Minibinder design against a DUF3144 domain-containing protein

The target was a DUF3144 domain-containing protein from Xanthomonadaceae, and the sequence used may be a single domain of it. The site spanned a loop near its N-terminus, a central helix and an alanine-rich helix near its C-terminus. The binder had 89 residues in three helices. All structures and binding outcomes were computed rather than measured.

Target sequence: MSQQDTPAPGTVGTPLDPAFFDCVNQYLELTNKHAQQHGLKRTSIAALYAAARFNAHVYLSVEGDAAAARSEFLDYMTTLYRRMLNEHLDGLGQERNIAVGESELAAEYAALQAAQAAAANADKPE

Starting binder, the initial lead: MSEGEKLMKKIAENLEELYELYKELAGGSETYSIIPGGTLYKFIQIFDSLVEKYEEKPTEKVEEAFRVLLESIREVKEILREKIEEKKQ

Folding the sequences together gives this model.
């Protein structure tokens, strides 16, 4: 988890705020501490529970029609979380040389890699 | 308008469309939904870098990089459209 260029949710065309990643790193430090004390599985569930409770609080604080938007909110949060799980599973698997199966994001990665290669080639003298 | 400027306009339009597809895939509507698009951000970084290089020196290699970038963005747009259609079933 060393990349700091992962975009923040809800922002397009702007650099990621360093303060956001500071916050993320503080959460990760806390989960590491709790995992040493209570084990990985218990800590994983506690973190997920806390995130769900906080995001429900946020939803109720900002949504003008909570009943009407419930399904959209749930779809949004679960889709976002699933994509983040894919990205981190893929990244950690690669970093640790562990086979994790095919990513749901593999086609996106392939298209991105093509653009990255073309940009790198543009730095070479003609 | 030069070929590079035409490509830049097309890329900007396609990036905006890609943003809307990521938003739609996440179940978003008229609310400002969080977009889980590390790929989109990286496309934007590549685009910004290429624009800077082109403005300093418009080369054929930079124009070719623009073409590949545009093609890559279009490919991801199609991937997202297919995923969005799958969710409707």
């Amino acid at each position: 988890m060393s990349q700091q260029d992962t975009p923040a949710p809800g922002t397009v065309g702007t650099p990621l705020d360093p303060a956001f990643f500071d916050c993320v790193n503080q959460y990760l430090e806390l989960t590491n501490k709790h995992a040493q004390q209570h084990g990985l599985k218990r800590t994983s569930i506690a973190a997920l529970y806390a995130a769900a409770r906080f995001n429900a609080h946020v939803y109720l604080s900002v949504e003008g029609d909570a009943a009407a938007a419930r399904s959209e909110f749930l779809d949004y949060m679960t889709t976002l979380y699933r994509r983040m799980l894919n990205e981190h599973l893929d990244g950690l698997g690669q970093e640790r040389n562990i086979a994790v199966g095919e990513s749901e994001l593999a086609a996106e990665y392939a298209a991105l890699q093509a653009a990255q290669a073309a940009a790198a080639n543009a730095d070479k003298p003609e | 308008m030069s070929e590079g400027e035409k490509l830049m306009k097309k890329i900007a339009e396609n990036l905006e469309e890609l943003y809307e597809l990521y938003k739609e895939l996440a179940g978003g509507s008229e609310t400002y939904s969080i977009i889980p698009g590390g790929t989109l951000y990286k496309f934007i970084q590549i685009f910004d870098s290429l624009v800077e290089k082109y403005e300093e020196k418009p080369t054929e290699k930079v124009e070719e990089a623009f073409r590949v970038l545009l093609e890559s963005i279009r490919e991801v747009k199609e991937i997202l459209r297919e995923k969005i259609e799958e969710k409707k079933q």

The mutant with I35L, Y41R, K61M and V76K was a far weaker predicted hit than the current lead. Originally, binder Tyr41 rested on target Pro15, Lys61 reached the target's tail, and Val76 lay against target Glu108, while Ile35 had no steady partner. The mutant could not be placed reliably on the target, so no substitution could be singled out, and all were dropped.

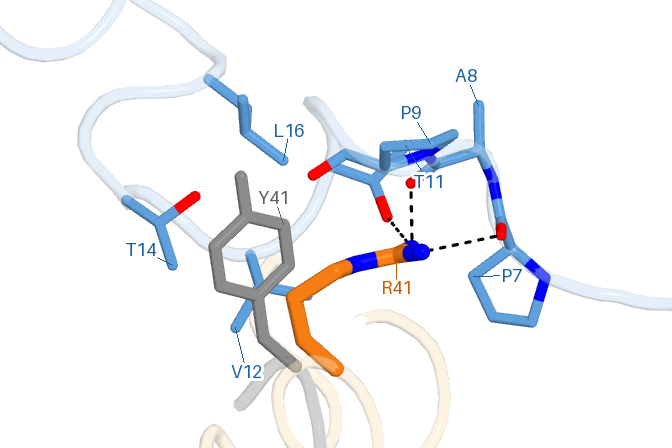
Y41R near target Pro9, Val12, Thr14 and Leu16, with the old side chain gray, the new one orange and target residues blue. Only one of the repeated predictions is pictured each time, with dashes for its possible hydrogen bonds; the text counts only contacts that most of the models share.

Here L25E, T39I, D48N and V62T raised predicted binding. In the binder's first helix, Leu25 had only grazed target Arg83, whereas Glu25 formed a salt bridge with it. In the second, Thr39 had made marginal contact, whereas Ile39 packed against target Leu105, Glu108 and Tyr109. Binder position 48 still had no steady partner, and position 62 still only brushed target Ala122. Charge pairing and added nonpolar burial were plausible causes, though neither was tested alone. This mutant became the current lead.

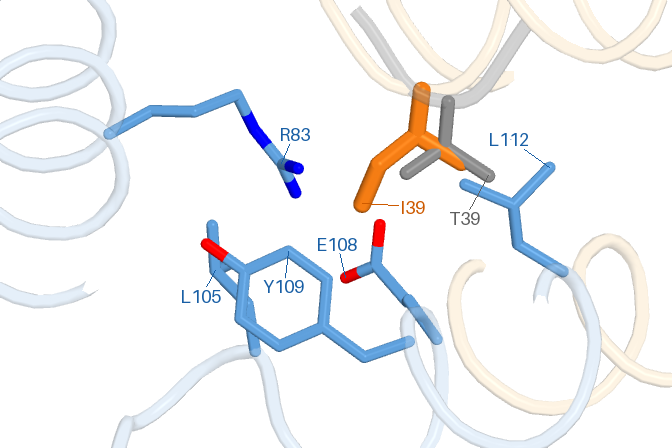
T39I among target Leu105, Glu108, Tyr109 and Leu112.

The mutant with I34F and F43L showed essentially no change in predicted affinity. In the binder's loop, Phe34 lost the backbone hydrogen bond that Ile34 had made to target Tyr76, but neighboring Ser33 gained one, perhaps compensating. The smaller binder Leu43 kept target Leu112 and no longer reached Ala115. Neither substitution was kept.

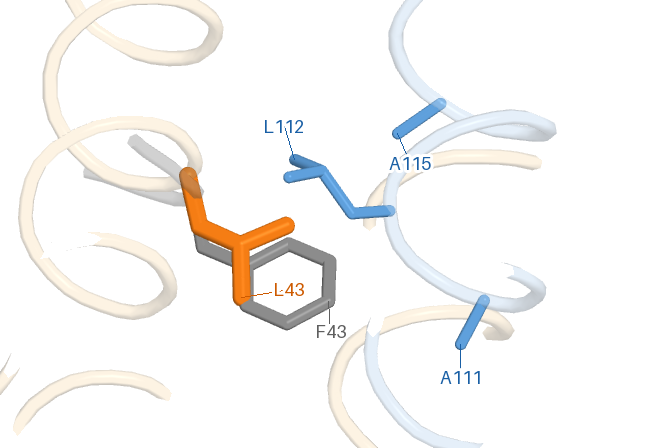
F43L beside target Ala111, Leu112 and Ala115.

With Y22N and Y32M, the binder was a weaker predicted hit than the current lead. Binder Tyr22 had lain against target Arg83 and hydrogen-bonded to Glu108, bridging two helices. The shorter Asn22 hydrogen-bonded to Arg83 but lost Glu108. In the binder's loop, Met32 stayed against target Phe73 and Tyr76 and traded Tyr59 for Val58, without Tyr32's backbone bond to Tyr76. Losing the bridge may have mattered, and the pair was set aside.

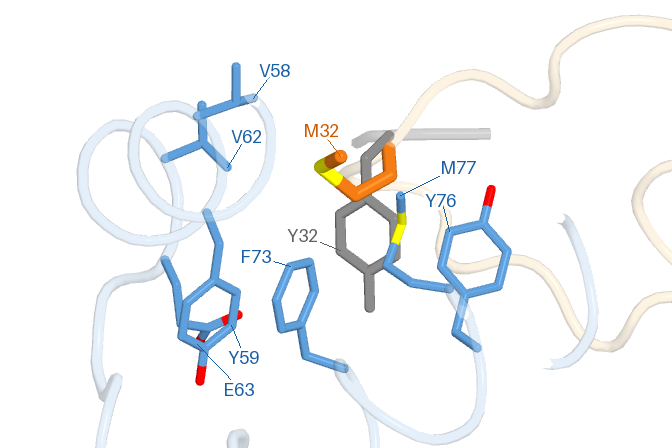
Y32M among target Val58, Tyr59, Phe73 and Tyr76.

Here N48D and E55K kept predicted binding about steady. Neither position, both in the binder's second helix, had a stable target contact before or after, which probably explained the indifference to charge. The reversion to Asp48 also suggested that Asn48 had contributed little to the earlier gain. The current lead stayed.

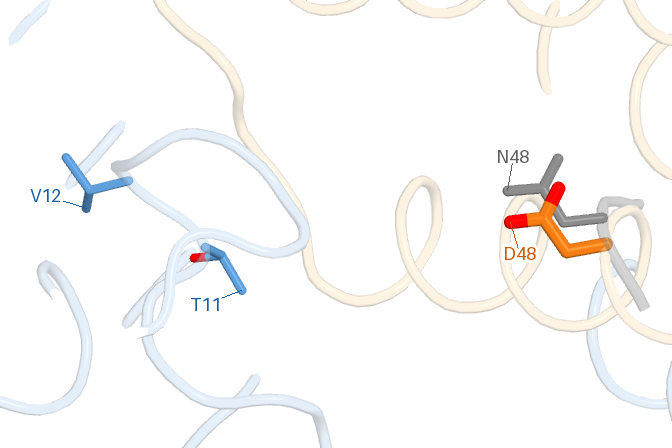
N48D near target Thr11 and Val12.

The mutant carrying I34Y and K42R gave no clear change in computed affinity. Binder Tyr34 only skimmed target Tyr76, and Ser33 again took up backbone bonding to it. Binder Arg42 leaned on target Leu112 as Lys42 had, presumably because both offer a long aliphatic stem. Neither was carried forward.

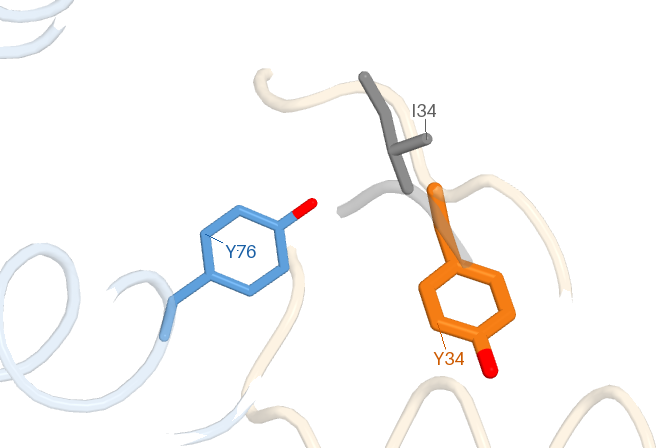
I34Y next to target Tyr76.

The binder with E25V, Y32S, I46Y and K61P was predicted to be a weaker hit than the current lead. Binder Val25 could not keep the salt bridge to target Arg83, and Ser32 gave up both the aromatic packing and the backbone bond to target Tyr76. Binder Pro61 lost the salt bridge to target Glu126. Binder Tyr46 added target Leu112 to its contacts with Ala115 and Gln116, but the polar losses may have outweighed that. The mutant was dropped.

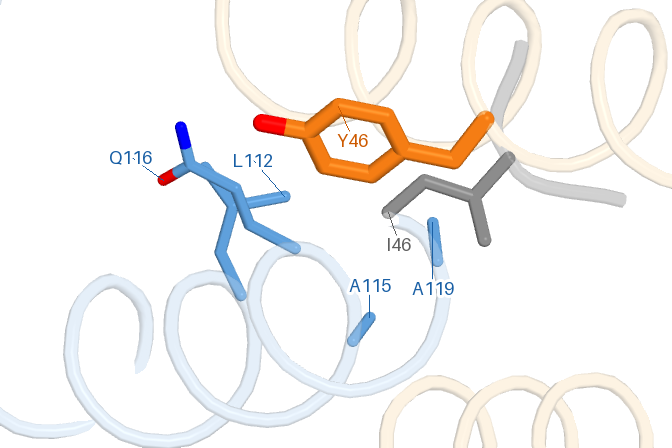
I46Y against target Leu112, Ala115, Gln116 and Ala119.

Here F43Y and L80R lowered predicted binding. With its added hydroxyl, binder Tyr43 held target Leu112 but lost Ala115. In the binder's third helix, Arg80 formed a salt bridge to target Glu108, which Leu80 had only grazed, while binder Lys83 lost its own bridge to that residue. One ion pair had thus replaced another. Since Leu43 had also lost Ala115 without a clear penalty, the contacts did not fully explain the decline. Both substitutions were discarded.

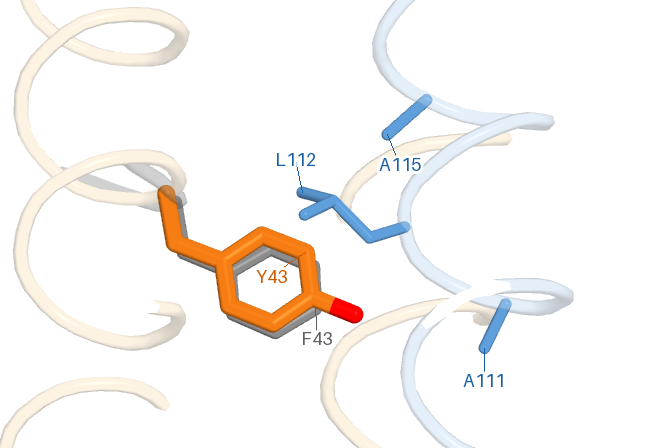
F43Y alongside target Ala111, Leu112 and Ala115.

The mutant with G38L and L40R showed a gain in predicted affinity. At the start of the binder's second helix, Gly38 had scarcely met target Glu87, whereas Leu38 packed against it and made a backbone hydrogen bond. Binder Leu40 had lacked a partner, but the long, polar Arg40 reached the backbone of target Gly13. Binder Pro36, Tyr41 and Asn48 also picked up target Leu16, Phe21 and Gly10, respectively. Together the substitutions appeared to secure the target's N-terminal region, and this became the current lead.

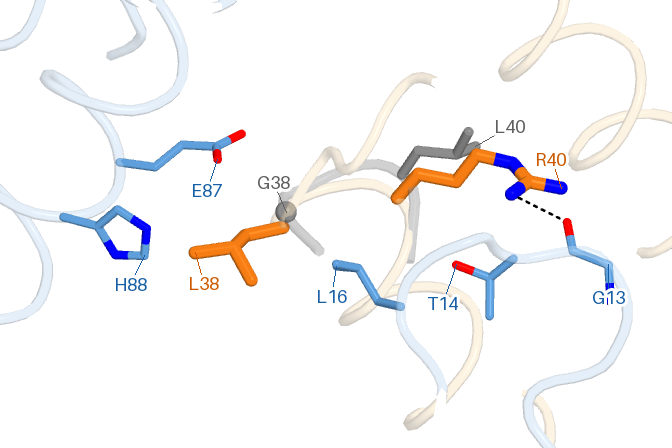
G38L and L40R with target Gly13, Thr14, Leu16 and Glu87.

The binder with Y32Q and I44V was a stronger predicted hit than the current lead. Binder Gln32 gave up the tyrosine's packing on target Tyr59, Phe73 and Tyr76, but kept the backbone bond to Tyr76 and added a hydrogen bond to Glu63. Neither methionine nor serine had reached Glu63, so the amide may have suited this spot. The smaller binder Val44 shifted from target Thr14 to Val12, which binder Phe47 and Asn48 now also engaged, suggesting a closer fit of the target's loop. Credit could not be divided, and both were carried forward in the current lead.

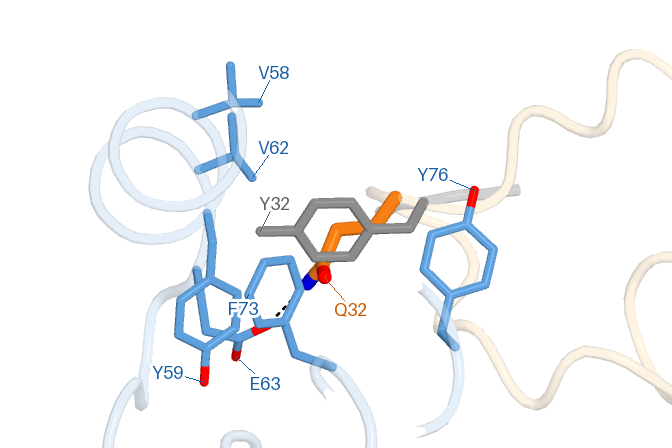
Y32Q among target Tyr59, Glu63, Phe73 and Tyr76.

Here A12V, Y19I, E55D and K61R sharply lowered predicted binding. Binder Ile19 moved to target Val12, abandoning the tyrosine's contact with Pro15, and binder Phe47 and Asn48 lost their hold on Val12. Binder Arg61 still bonded to the backbone of the target's tail but no longer lay against Glu126. Binder positions 12 and 55 remained peripheral. Disturbance of the target's N-terminal loop was a plausible cause, and nothing was kept.

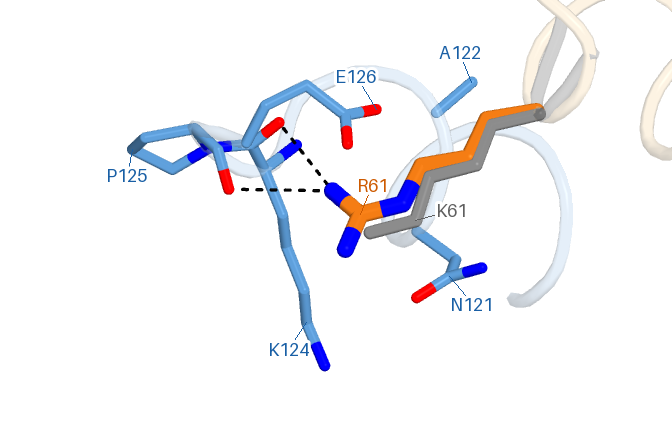
K61R near target Ala122, Lys124, Pro125 and Glu126.

The mutant with A26E, I34V, S72V and E75L showed a large loss in predicted affinity. Binder Glu26 stayed on target Tyr76 and gained a salt bridge to Arg83, while Val34 kept its backbone bond and added packing on Tyr76. However, binder Val72 had no hydroxyl to maintain Ser72's bond to the backbone of target Ala111, and Leu75 found no partner. Contacts with target Val12, Pro15 and Leu16 also disappeared. The extra ion pair evidently did not compensate, and the current lead stood.

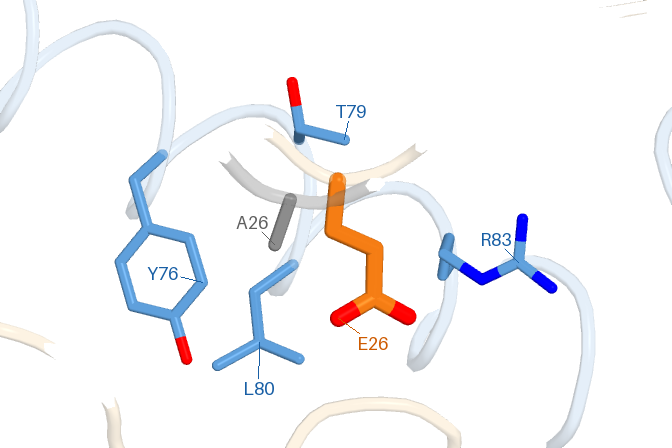
A26E among target Tyr76, Thr79, Leu80 and Arg83.

With A26H and G27F, the binder was a far weaker predicted hit than the current lead. Both put rings where the end of the binder's first helix had presented small residues to the target's central helix. Binder His26 added target Leu80 to its Tyr76 contact, and Phe27 packed on target Glu72 and Tyr76. Meanwhile, binder Ile34 lost its backbone bond to Tyr76 and Pro36 left Leu80, suggesting that the bulk displaced the binder's loop. The pair was dropped.

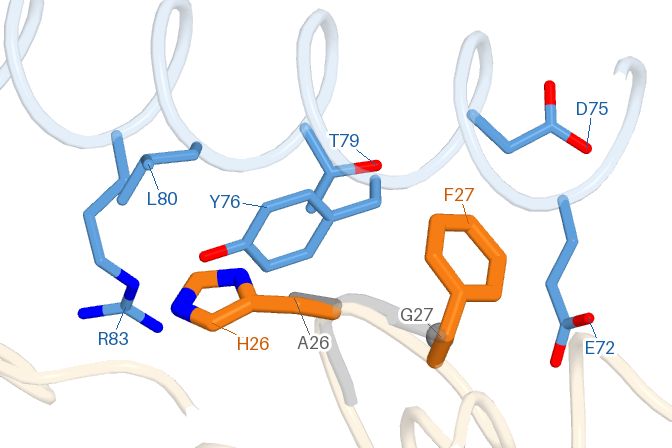
A26H and G27F facing target Glu72, Tyr76 and Leu80.

Here Y19F and S72T greatly lowered predicted binding. Binder Phe19 left target Pro15 and only brushed Thr14, while binder Arg40 switched its hydrogen bond from target Gly13 to Thr14. Binder Thr72 added packing on target Ala115 but, despite its hydroxyl, lost the bond to the Ala111 backbone. As with valine, a branched side chain may have fitted poorly so close to the target helix. Neither substitution was retained.

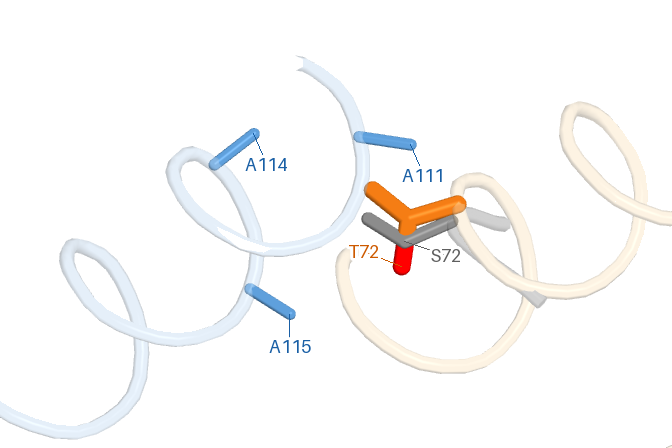
S72T opposite target Ala111, Ala114 and Ala115.

The mutant with Y22H and A65F gave a large loss in computed affinity. Binder His22 made only glancing contact with target Arg83 and Glu108, and binder Glu25 lost its salt bridge to Arg83. In the binder's third helix, Phe65 spread beyond target Ala118 onto Asn121 and Ala122. Like asparagine, histidine seemed too short for the tyrosine's bridging role, although the added bulk at 65 could also have been costly. The current lead was unchanged.

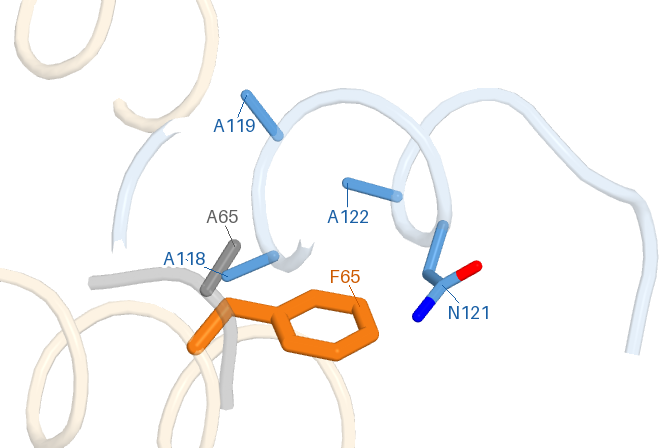
A65F against target Ala118, Asn121 and Ala122.

The binder with I46L and L69Y was a much weaker predicted hit than the current lead. Binder Leu46 kept the isoleucine's contacts with target Ala115 and Gln116, and Tyr69 pressed on Ala115, which Leu69 had only skimmed. Farther away, binder Tyr19, Arg40 and Tyr41 lost contacts with the target's N-terminal loop. The local contacts did not explain the decline, though the ring may have shifted the binder. Both substitutions were set aside.

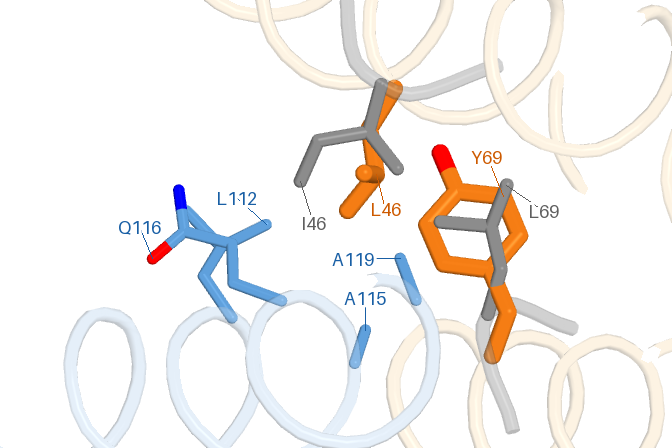
I46L and L69Y near target Leu112, Ala115, Gln116 and Ala119.

Here I46Y and V76Y lowered predicted binding by a wide margin. Binder Tyr46 extended its packing to target Leu112 and Ala119. Binder Tyr76 kept the valine's contact with target Glu108 and added a hydrogen bond, but binder Tyr22 lost its own bond to that glutamate. Binder Tyr19 also left target Pro15, and Ile34 lost its backbone bond. The larger rings may have gained local contact at the expense of the overall fit, and they were not kept.

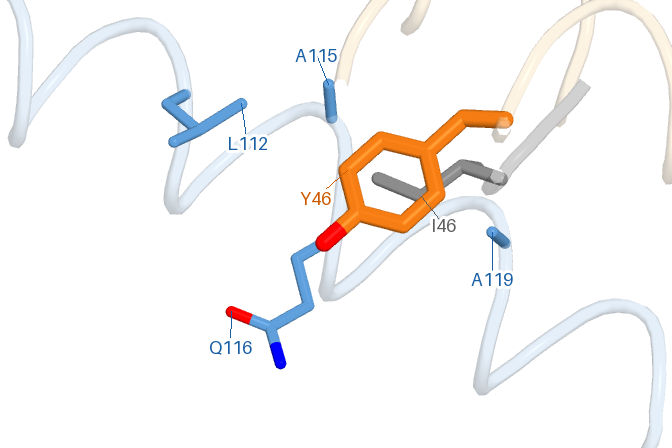
I46Y over target Leu112, Ala115, Gln116 and Ala119.

The best design overall carried L25E, Y32Q, G38L, T39I, L40R, I44V, D48N and V62T. It was predicted to bind far better than the starting binder, with a confidently modelled interface.

Final sequence: MSEGEKLMKKIAENLEELYELYKEEAGGSETQSIIPGLIRYKFVQIFNSLVEKYEEKPTEKTEEAFRVLLESIREVKEILREKIEEKKQ

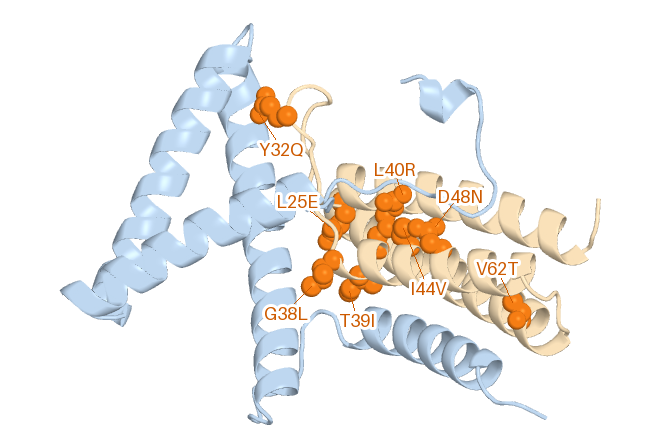
The final complex, with the target pale blue, the binder pale orange and side chains that differ from the start as orange spheres.

The predictions favored a binder that held all parts of the site together, although grouped substitutions left each position's share uncertain. Around the target's central helix, they favored acidic Glu25 and a long Tyr22 against target Arg83, Leu38 against target Glu87, and the amide of Gln32 toward target Glu63. On the target's N-terminal loop, they favored backbone hydrogen bonds from binder Arg40 and Asn48, with packing from Tyr19, Tyr41, Val44 and Phe47. Along the alanine-rich helix, they favored nonpolar binder Ile39, Phe43, Ile46 and Val76, with a small Ala65 and an unbranched, hydrogen-bonding Ser72.

The predictions disfavored mutants that shortened binder Tyr22, replaced Tyr19 or Ser72, or added bulk at binder positions 26, 27, 46, 65, 69 and 76. New rings and salt bridges were not favored when they came at the cost of existing contacts, especially those with the target's N-terminal loop.